Mutations in a nanobody designed against CcmA

The target is the bacterial cell shape determination protein CcmA: MAHTVIGAELTIEGEVSSEDAVVIRGMLRGKLTSKEAISVEQGGKVEADVEGASLTVCGVLTGNVKVEDRVDLKTGSKVVGNVKASRFTIADGAQFKGSVDMDVEG

The starting binder is a 117-residue nanobody: QLQLVESGGGLVQAGGSLRLSCTASGSATRMGWFRQGPGKEREFVASISRLIGRTYYVDSVKGRFTISRDNAKNTLYLQMNSLKSEDTAVYYCAANKRGSWRNYDHWGKGTRVTVSS

Folding the sequences together gives this model.
Amino acid sequence: MAHTVIGAELTIEGEVSSEDAVVIRGMLRGKLTSKEAISVEQGGKVEADVEGASLTVCGVLTGNVKVEDRVDLKTGSKVVGNVKASRFTIADGAQFKGSVDMDVEG
Amino acid sequence: QLQLVESGGGLVQAGGSLRLSCTASGSATRMGWFRQGPGKEREFVASISRLIGRTYYVDSVKGRFTISRDNAKNTLYLQMNSLKSEDTAVYYCAANKRGSWRNYDHWGKGTRVTVSS
């Protein structure tokens, strides 16, 4: 599966948009949009509004999140902001402050 | 297993309109339409998500086709206006639970659309 990697030494201020999955190892401020999955790896920092198919966070994220499917907060992650997703999971050792708007399926 | 059943295909003159429907046996995160014309590879046409309602279209149908869904009925629609002979194809309903815009796990059997000049 194709994906775009924002490397650990990179800092981007602006808007990143991709039709493929995006992996953040460095710092991104602004806006992040993908038509596929987004992953913020350990060490990655995102200060942005985020839109995608799904989101997994191992690092740090501050901003509003709108995803089609799942937000998954892994151990060690820290997320501050409002989340709209179909599913939201938070592992032991993850930190979250904000609101979650989830769709209750019938 | 998610079941998808298309309807609404038929014969129509160029410049005309058709509306396709696809009824799903359950909910899916993203549903869409693909088509395969004679001697061609299957191509993406349009998709729409359940929660956010975000739509994607292939460029050749923008402004002519409109995708929509009724989440309460698990039904997907494709309104096709200003039809061209190039739109002649078998149209397939597709769905996925992961929200991917182009990778789909569930497929209908298709409904044939023929646009005559």

The target site spans strands and loops. It is largely acidic, including Glu19, Asp20, Glu36, Glu51, Glu68, Asp69, Asp103 and Glu105, with Lys35, Lys66 and Lys84 among them. Residues are numbered sequentially along each chain, without an antibody numbering scheme.

All structures and outcomes here come from computation, and none from experiment. Each step mutates the best design so far, and only improvements are carried forward.

Q: Are p.Leu51Ser and p.Trp101Tyr a good idea or a bad idea for binding?

A: A bad idea; predicted binding drops. Binder Leu51 rests against target Lys84, Ala85 and Asp103, whereas serine reaches only Asp103, with a hydrogen bond. Binder Trp101 spans target Glu19, Lys35 and Glu36, but tyrosine keeps only Lys35. Both smaller side chains cover less of the target, so either could be responsible.

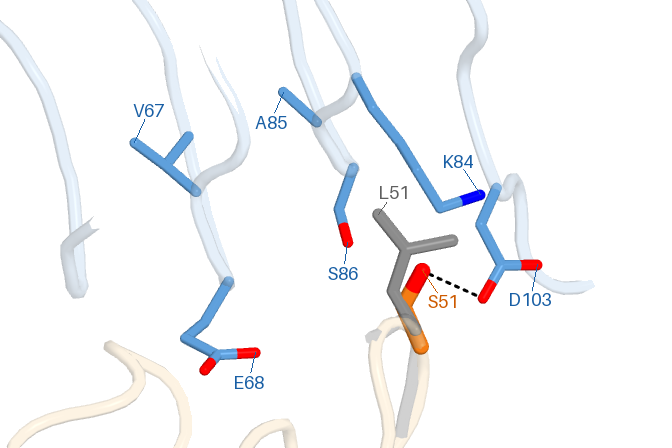
The p.Leu51Ser mutation near target Lys84, Ala85 and Asp103, with the old side chain gray, the new one orange and target residues blue. Throughout, dashed lines are the polar contacts of just the one model drawn; the text goes by what most predictions agree on, which may be fewer bonds.

Q: Do p.Thr29Leu and p.Arg102Lys damage the interface?

A: Yes, predicted binding suffers badly. Leucine at binder position 29 touches target Asp69 but loses Glu68. Binder Arg102 forms salt bridges with target Asp20 and Glu36, while lysine holds only Asp20. Arginine's broad charged group may be better at spanning two acids.

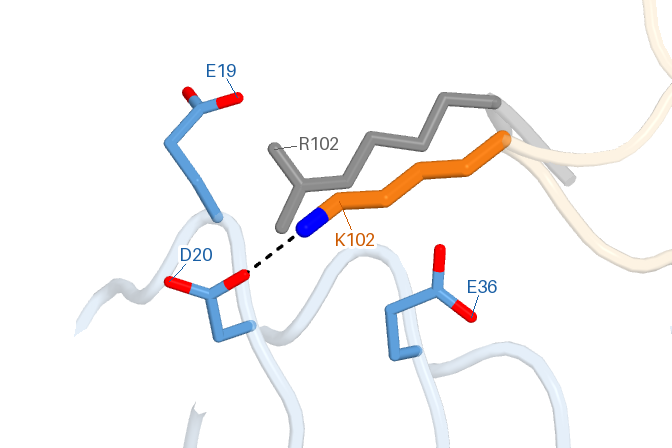
The p.Arg102Lys mutation beside target Glu19, Asp20 and Glu36.

Q: With p.Tyr56Glu, does the binder become less sticky toward the target?

A: Yes, it is predicted to be much less sticky. Binder Tyr56 lies against target Lys35, and glutamate replaces that packing with a salt bridge. Binder Arg30 also loses its bridge to target Glu68. The new charge pair probably cannot repay the loss of the ring and the cost of bringing an acid to an acidic surface.

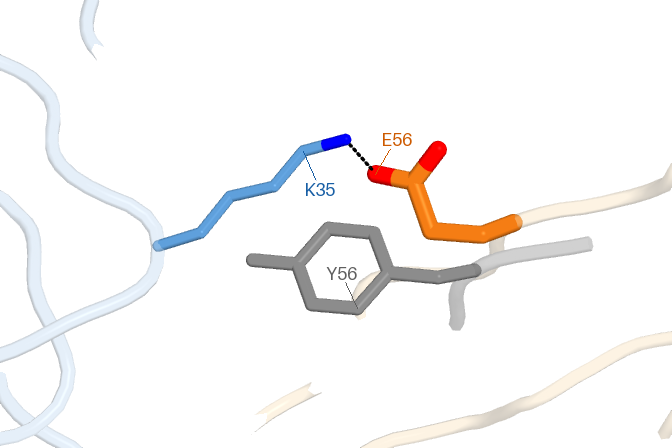
The p.Tyr56Glu mutation beside target Lys35.

Q: If a variant with p.Arg98Thr and p.Ser100Thr were built, would it beat the best design so far?

A: Yes, it is predicted to, and both mutations are kept. Binder position 98 only grazes target Ala53 and Asp69, before and after. At binder position 100, a hydrogen bond to target Glu36 gives way to packing against Glu36 and Ala53. Threonine's extra methyl group may improve the fit there, although the two mutations are not separated.

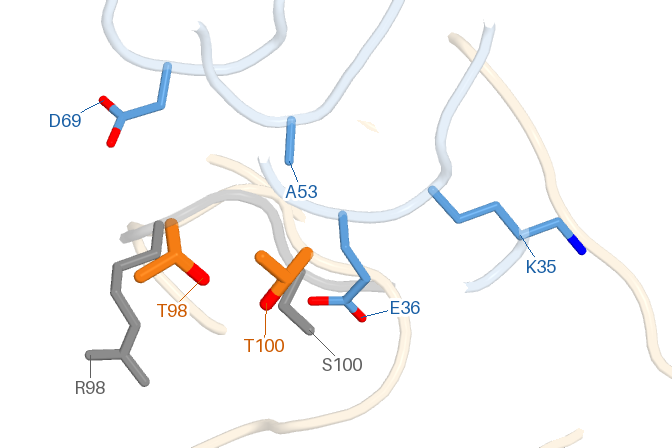
The p.Arg98Thr and p.Ser100Thr mutations near target Lys35, Glu36, Ala53 and Asp69.

Q: Is combining p.Ser49Thr with p.Thr98Ser a good idea or a bad one?

A: A bad one; predicted affinity falls steeply. Binder Thr49 keeps serine's hydrogen bond and packing with target Glu68, and binder Ser98 remains marginal. However, binder Arg30 and Arg54 both lose their salt bridges to Glu68. Added bulk at position 49 may disturb the arrangement around that acid.

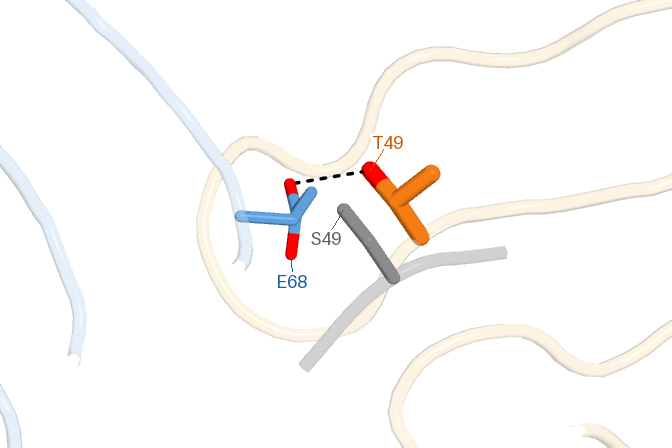
The p.Ser49Thr mutation beside target Glu68.

Q: Would p.Arg50Glu with p.Leu51Val harm the interface?

A: Yes, binding is expected to suffer greatly. Binder Arg50 pairs with target Asp103, and binder Leu51 covers target Lys84, Ala85 and Asp103. The variant cannot be placed reliably on the target, so its contacts are unknown. Repulsion between the new glutamate and Asp103 is plausible, as is poorer reach from valine.

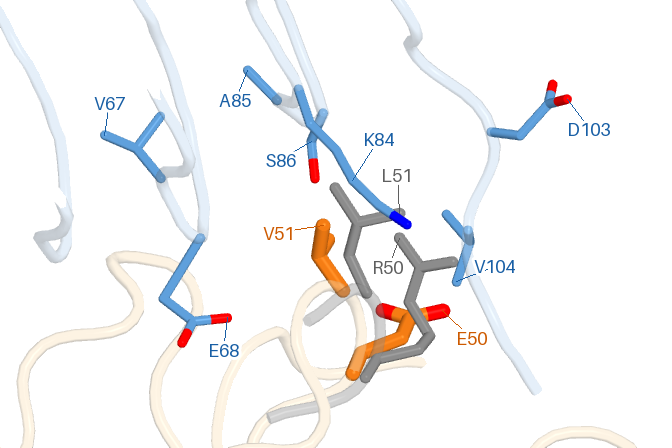
The p.Arg50Glu and p.Leu51Val mutations near target Lys84, Ala85 and Asp103.

Q: Do p.Ser27Ala and p.Ser49Phe make the binder less sticky?

A: Yes, far less sticky in the prediction. Binder Ser27 only brushes target Glu105, while binder Ser49 hydrogen-bonds to target Glu68. No dependable bound structure emerges, but a phenyl ring may simply be too large for serine's place.

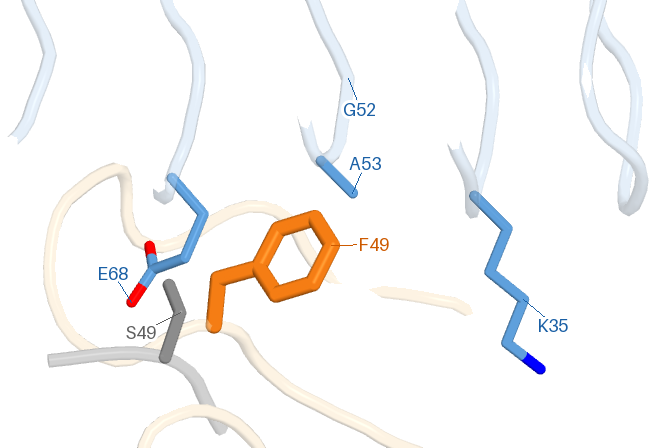
The p.Ser49Phe mutation near target Lys35, Ala53 and Glu68.

Q: Would p.Thr98Val alone outdo the best design so far?

A: Probably not; it is predicted to fall far short. Binder Thr98 hardly meets target Ala53 and Asp69, yet exchanging its hydroxyl for a methyl leaves the binding arrangement uncertain. The contacts do not explain this result.

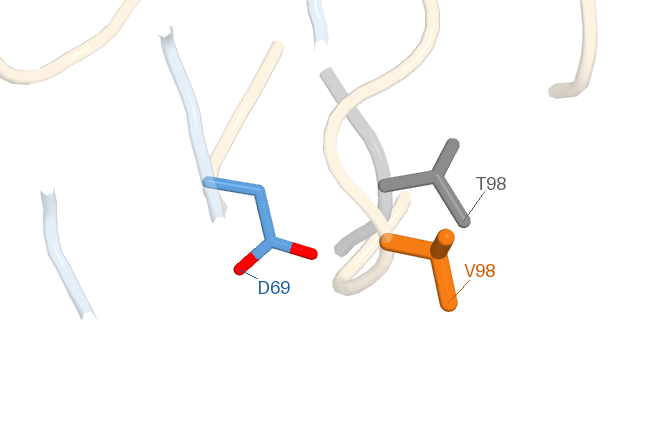
The p.Thr98Val variant laid onto the earlier design's pose, near target Asp69.

Q: What about p.Ser49Ile with p.Gly99Leu: good or bad for binding?

A: Bad; computed binding drops sharply, with no trustworthy model of the complex. Isoleucine removes the hydroxyl that bonds to target Glu68. Binder Gly99 sits just at the edge of target Lys35, Ala53 and Glu68. Either position may lack room for a bulky side chain.

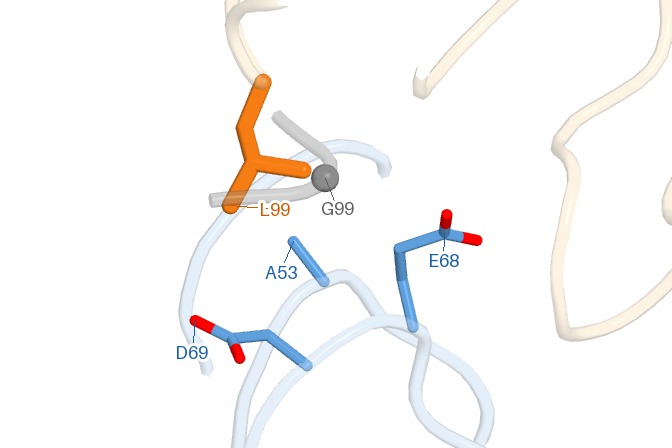
The p.Gly99Leu mutation near target Ala53, Glu68 and Asp69.

Q: Does p.Ile52Leu damage the interface?

A: No, it is predicted to benefit binding, and it is carried forward. Binder Ile52 contacts target Lys66, Glu68 and Lys84. Leucine keeps these, adds target Val67 and makes a backbone hydrogen bond to Glu68. Its different branching may seat the loop better, even though binder Arg54 gives up its salt bridge to Glu68.

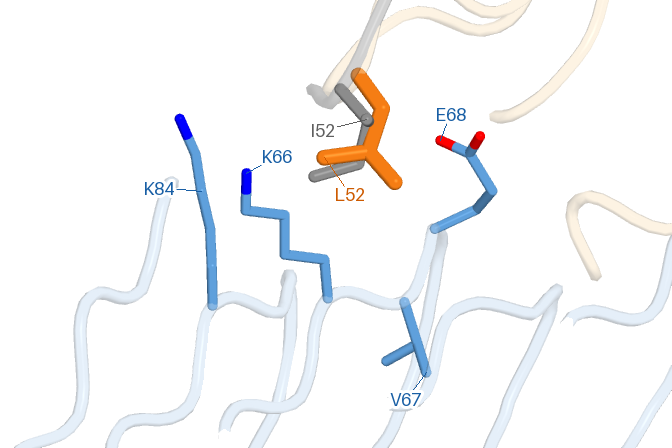
The p.Ile52Leu mutation among target Lys66, Val67, Glu68 and Lys84.

Q: With p.Thr100Ser and p.Trp101Tyr, does the binder lose stickiness?

A: Yes, it is modelled as less sticky. Binder Ser100 trades packing on target Glu36 and Ala53 for a hydrogen bond to Glu36. Tyrosine again holds only target Lys35, losing tryptophan's contacts with target Glu19 and Glu36. The repeated pattern suggests that the larger ring matters, though tyrosine has a partner mutation both times.

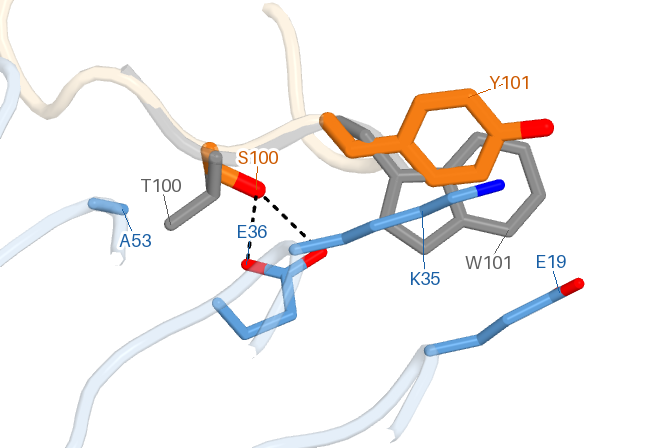
The p.Thr100Ser and p.Trp101Tyr mutations near target Glu19, Lys35, Glu36 and Ala53.

Q: Assuming p.Thr29Leu and p.Lys97Pro were built together, would they beat the best design so far?

A: Probably not; predicted binding is much weaker. Binder position 29 shifts from target Glu68 to Asp69. Proline removes the salt bridge from binder Lys97 to target Glu105, and binder Ser27 loses its hydrogen bond to the same acid. Proline may also constrain the loop unfavorably.

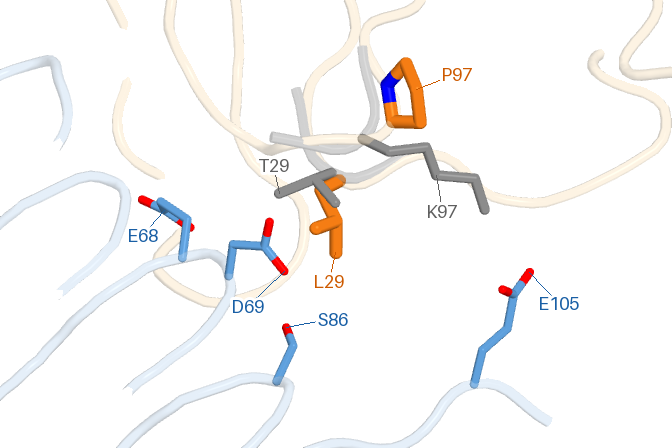
The p.Thr29Leu and p.Lys97Pro mutations near target Glu68, Asp69 and Glu105.

Q: Are p.Thr29Tyr and p.Leu52Tyr a good or a bad idea?

A: A bad idea; expected affinity falls a long way. Binder Thr29 and Leu52 both lie against target Glu68, and Leu52 also meets target Lys66, Val67 and Lys84. The variant's placement is unresolved, so crowding by the rings is only an inference.

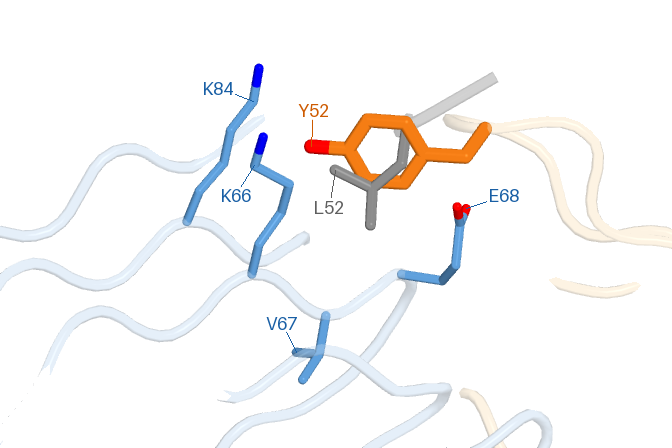
The p.Leu52Tyr mutation among target Lys66, Val67, Glu68 and Lys84.

Q: Would p.Ser49Gly with p.Leu52Ile hurt the interface?

A: No, predicted binding improves, and both are kept. Glycine gives up serine's hydrogen bond to target Glu68, but the backbones of binder Arg50 and Leu51 now bond to that acid. Binder Ile52 retains all of leucine's contacts. Because isoleucine is restored, this variant differs only by Gly49 from the design that p.Ile52Leu beat, which credits the glycine. Removing the side chain probably lets Glu68 settle against the loop.

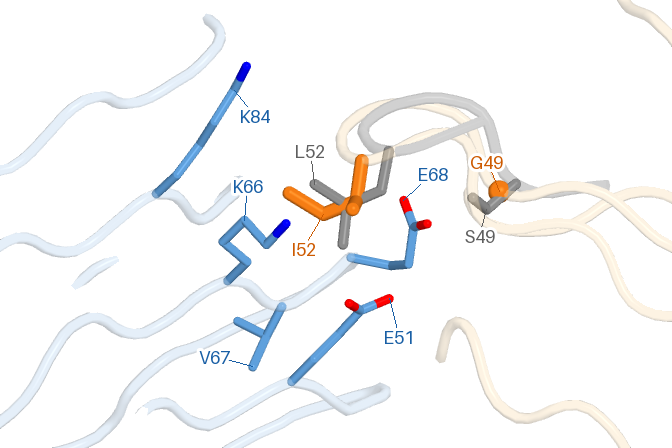
The p.Ser49Gly and p.Leu52Ile mutations near target Lys66, Val67, Glu68 and Lys84.

Q: Is the binder less sticky with p.Leu51Tyr and p.Gly99Val?

A: Yes, by a wide predicted margin. Binder Tyr51 keeps leucine's contacts and adds target Met102 and a hydrogen bond to target Asp101. Binder Val99 presses against target Ala53 and Asp69. Meanwhile, binder Thr29 loses target Glu68 and Asp69, and binder Arg30 loses its bridge to Glu68. The added bulk may displace contacts worth more than those it creates.

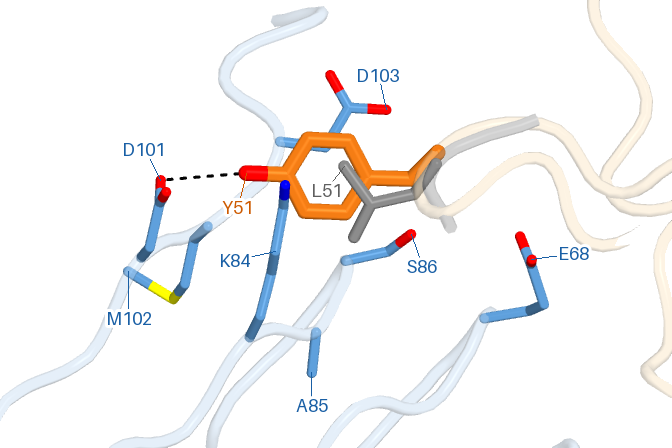
The p.Leu51Tyr mutation near target Lys84, Asp101, Met102 and Asp103.

Q: Would a variant carrying p.Ile52Arg and p.Tyr56Asp surpass the best design so far?

A: Probably not; it is computed to trail far behind, with no reliable docking. Arginine puts a positive charge where binder Ile52 rests against target Lys66 and Lys84, which could repel it. Aspartate removes the ring beside target Lys35, echoing p.Tyr56Glu.

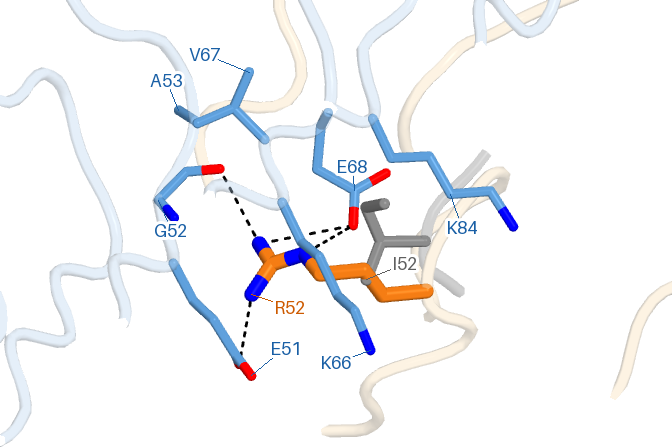
The p.Ile52Arg mutation near target Lys66, Glu68 and Lys84.

Q: Is p.Thr29Arg plus p.Arg54Lys a good move or a bad move for binding?

A: A bad move; modelled binding drops. Binder Arg29 gains salt bridges to target Asp69 and Glu105 but loses threonine's packing on target Glu68. Binder Lys54 keeps the backbone bond to Glu68 but lacks arginine's bridge to target Glu51. The losses apparently outweigh both the new bridges and the relief of a like-charge approach to target Lys66.

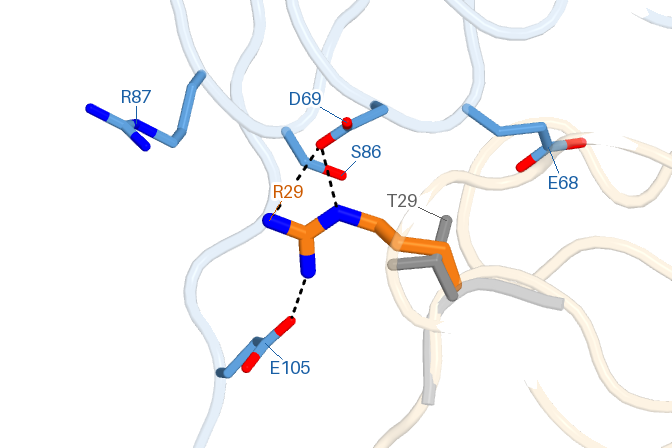
The p.Thr29Arg mutation near target Glu68, Asp69, Ser86 and Glu105.

Q: Do p.Ile52Asp and p.Trp101Glu weaken the interface?

A: Yes, predicted binding suffers severely, and no convincing complex is found. Binder Ile52 packs against target Glu68 and its neighbors, and binder Trp101 against target Glu19, Lys35 and Glu36. The replacements probably sacrifice that packing while setting acid against acid.

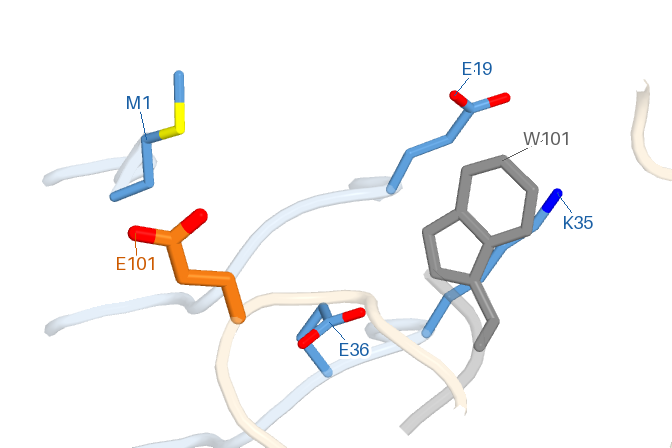
The p.Trp101Glu mutation, with the variant laid onto the earlier design's pose, near target Glu19, Lys35 and Glu36.

The best design overall carries p.Ser49Gly, p.Arg98Thr and p.Ser100Thr, and is predicted to bind far better than the start: QLQLVESGGGLVQAGGSLRLSCTASGSATRMGWFRQGPGKEREFVASIGRLIGRTYYVDSVKGRFTISRDNAKNTLYLQMNSLKSEDTAVYYCAANKTGTWRNYDHWGKGTRVTVSS

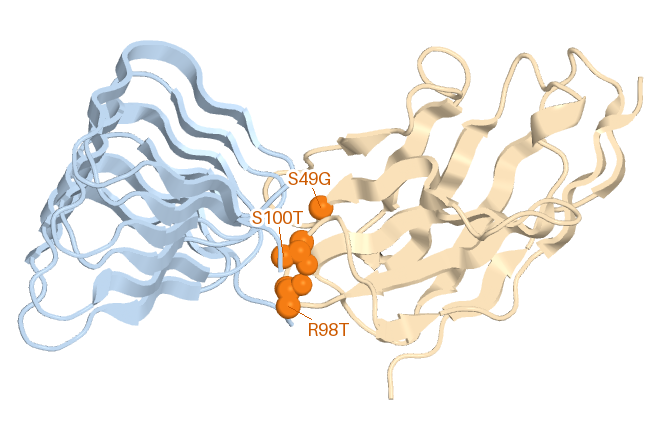
The whole final complex, with the target pale blue, the binder pale orange and side chains that differ from the start as orange spheres.

The predictions favor a binder that surrounds target Glu68, using backbone hydrogen bonds from binder positions 50 to 54, a salt bridge from Arg30 and packing from Thr29. Glycine at binder position 49 appears to make room for this. In the favored design, binder Leu51 and Ile52 supply medium-sized nonpolar side chains near target Lys84, and leucine also serves at 52. Binder Tyr56 and Trp101 lay aromatic rings against target Lys35, and binder Thr100 fits against target Glu36 and Ala53. Binder arginines at 50, 54 and 102 pair with the surrounding acids.

The predictions disfavor acids at binder positions 50, 52, 56 and 101, extra bulk at 29, 49 and 99, a smaller ring at 101, proline at 97 and valine at 98. Most of these cautions rest on paired mutations, so the evidence is most direct for keeping Tyr56 over glutamate and Thr98 over valine. An added salt bridge or contact is no assurance of better predicted binding, especially when contacts with target Glu68 are lost in exchange.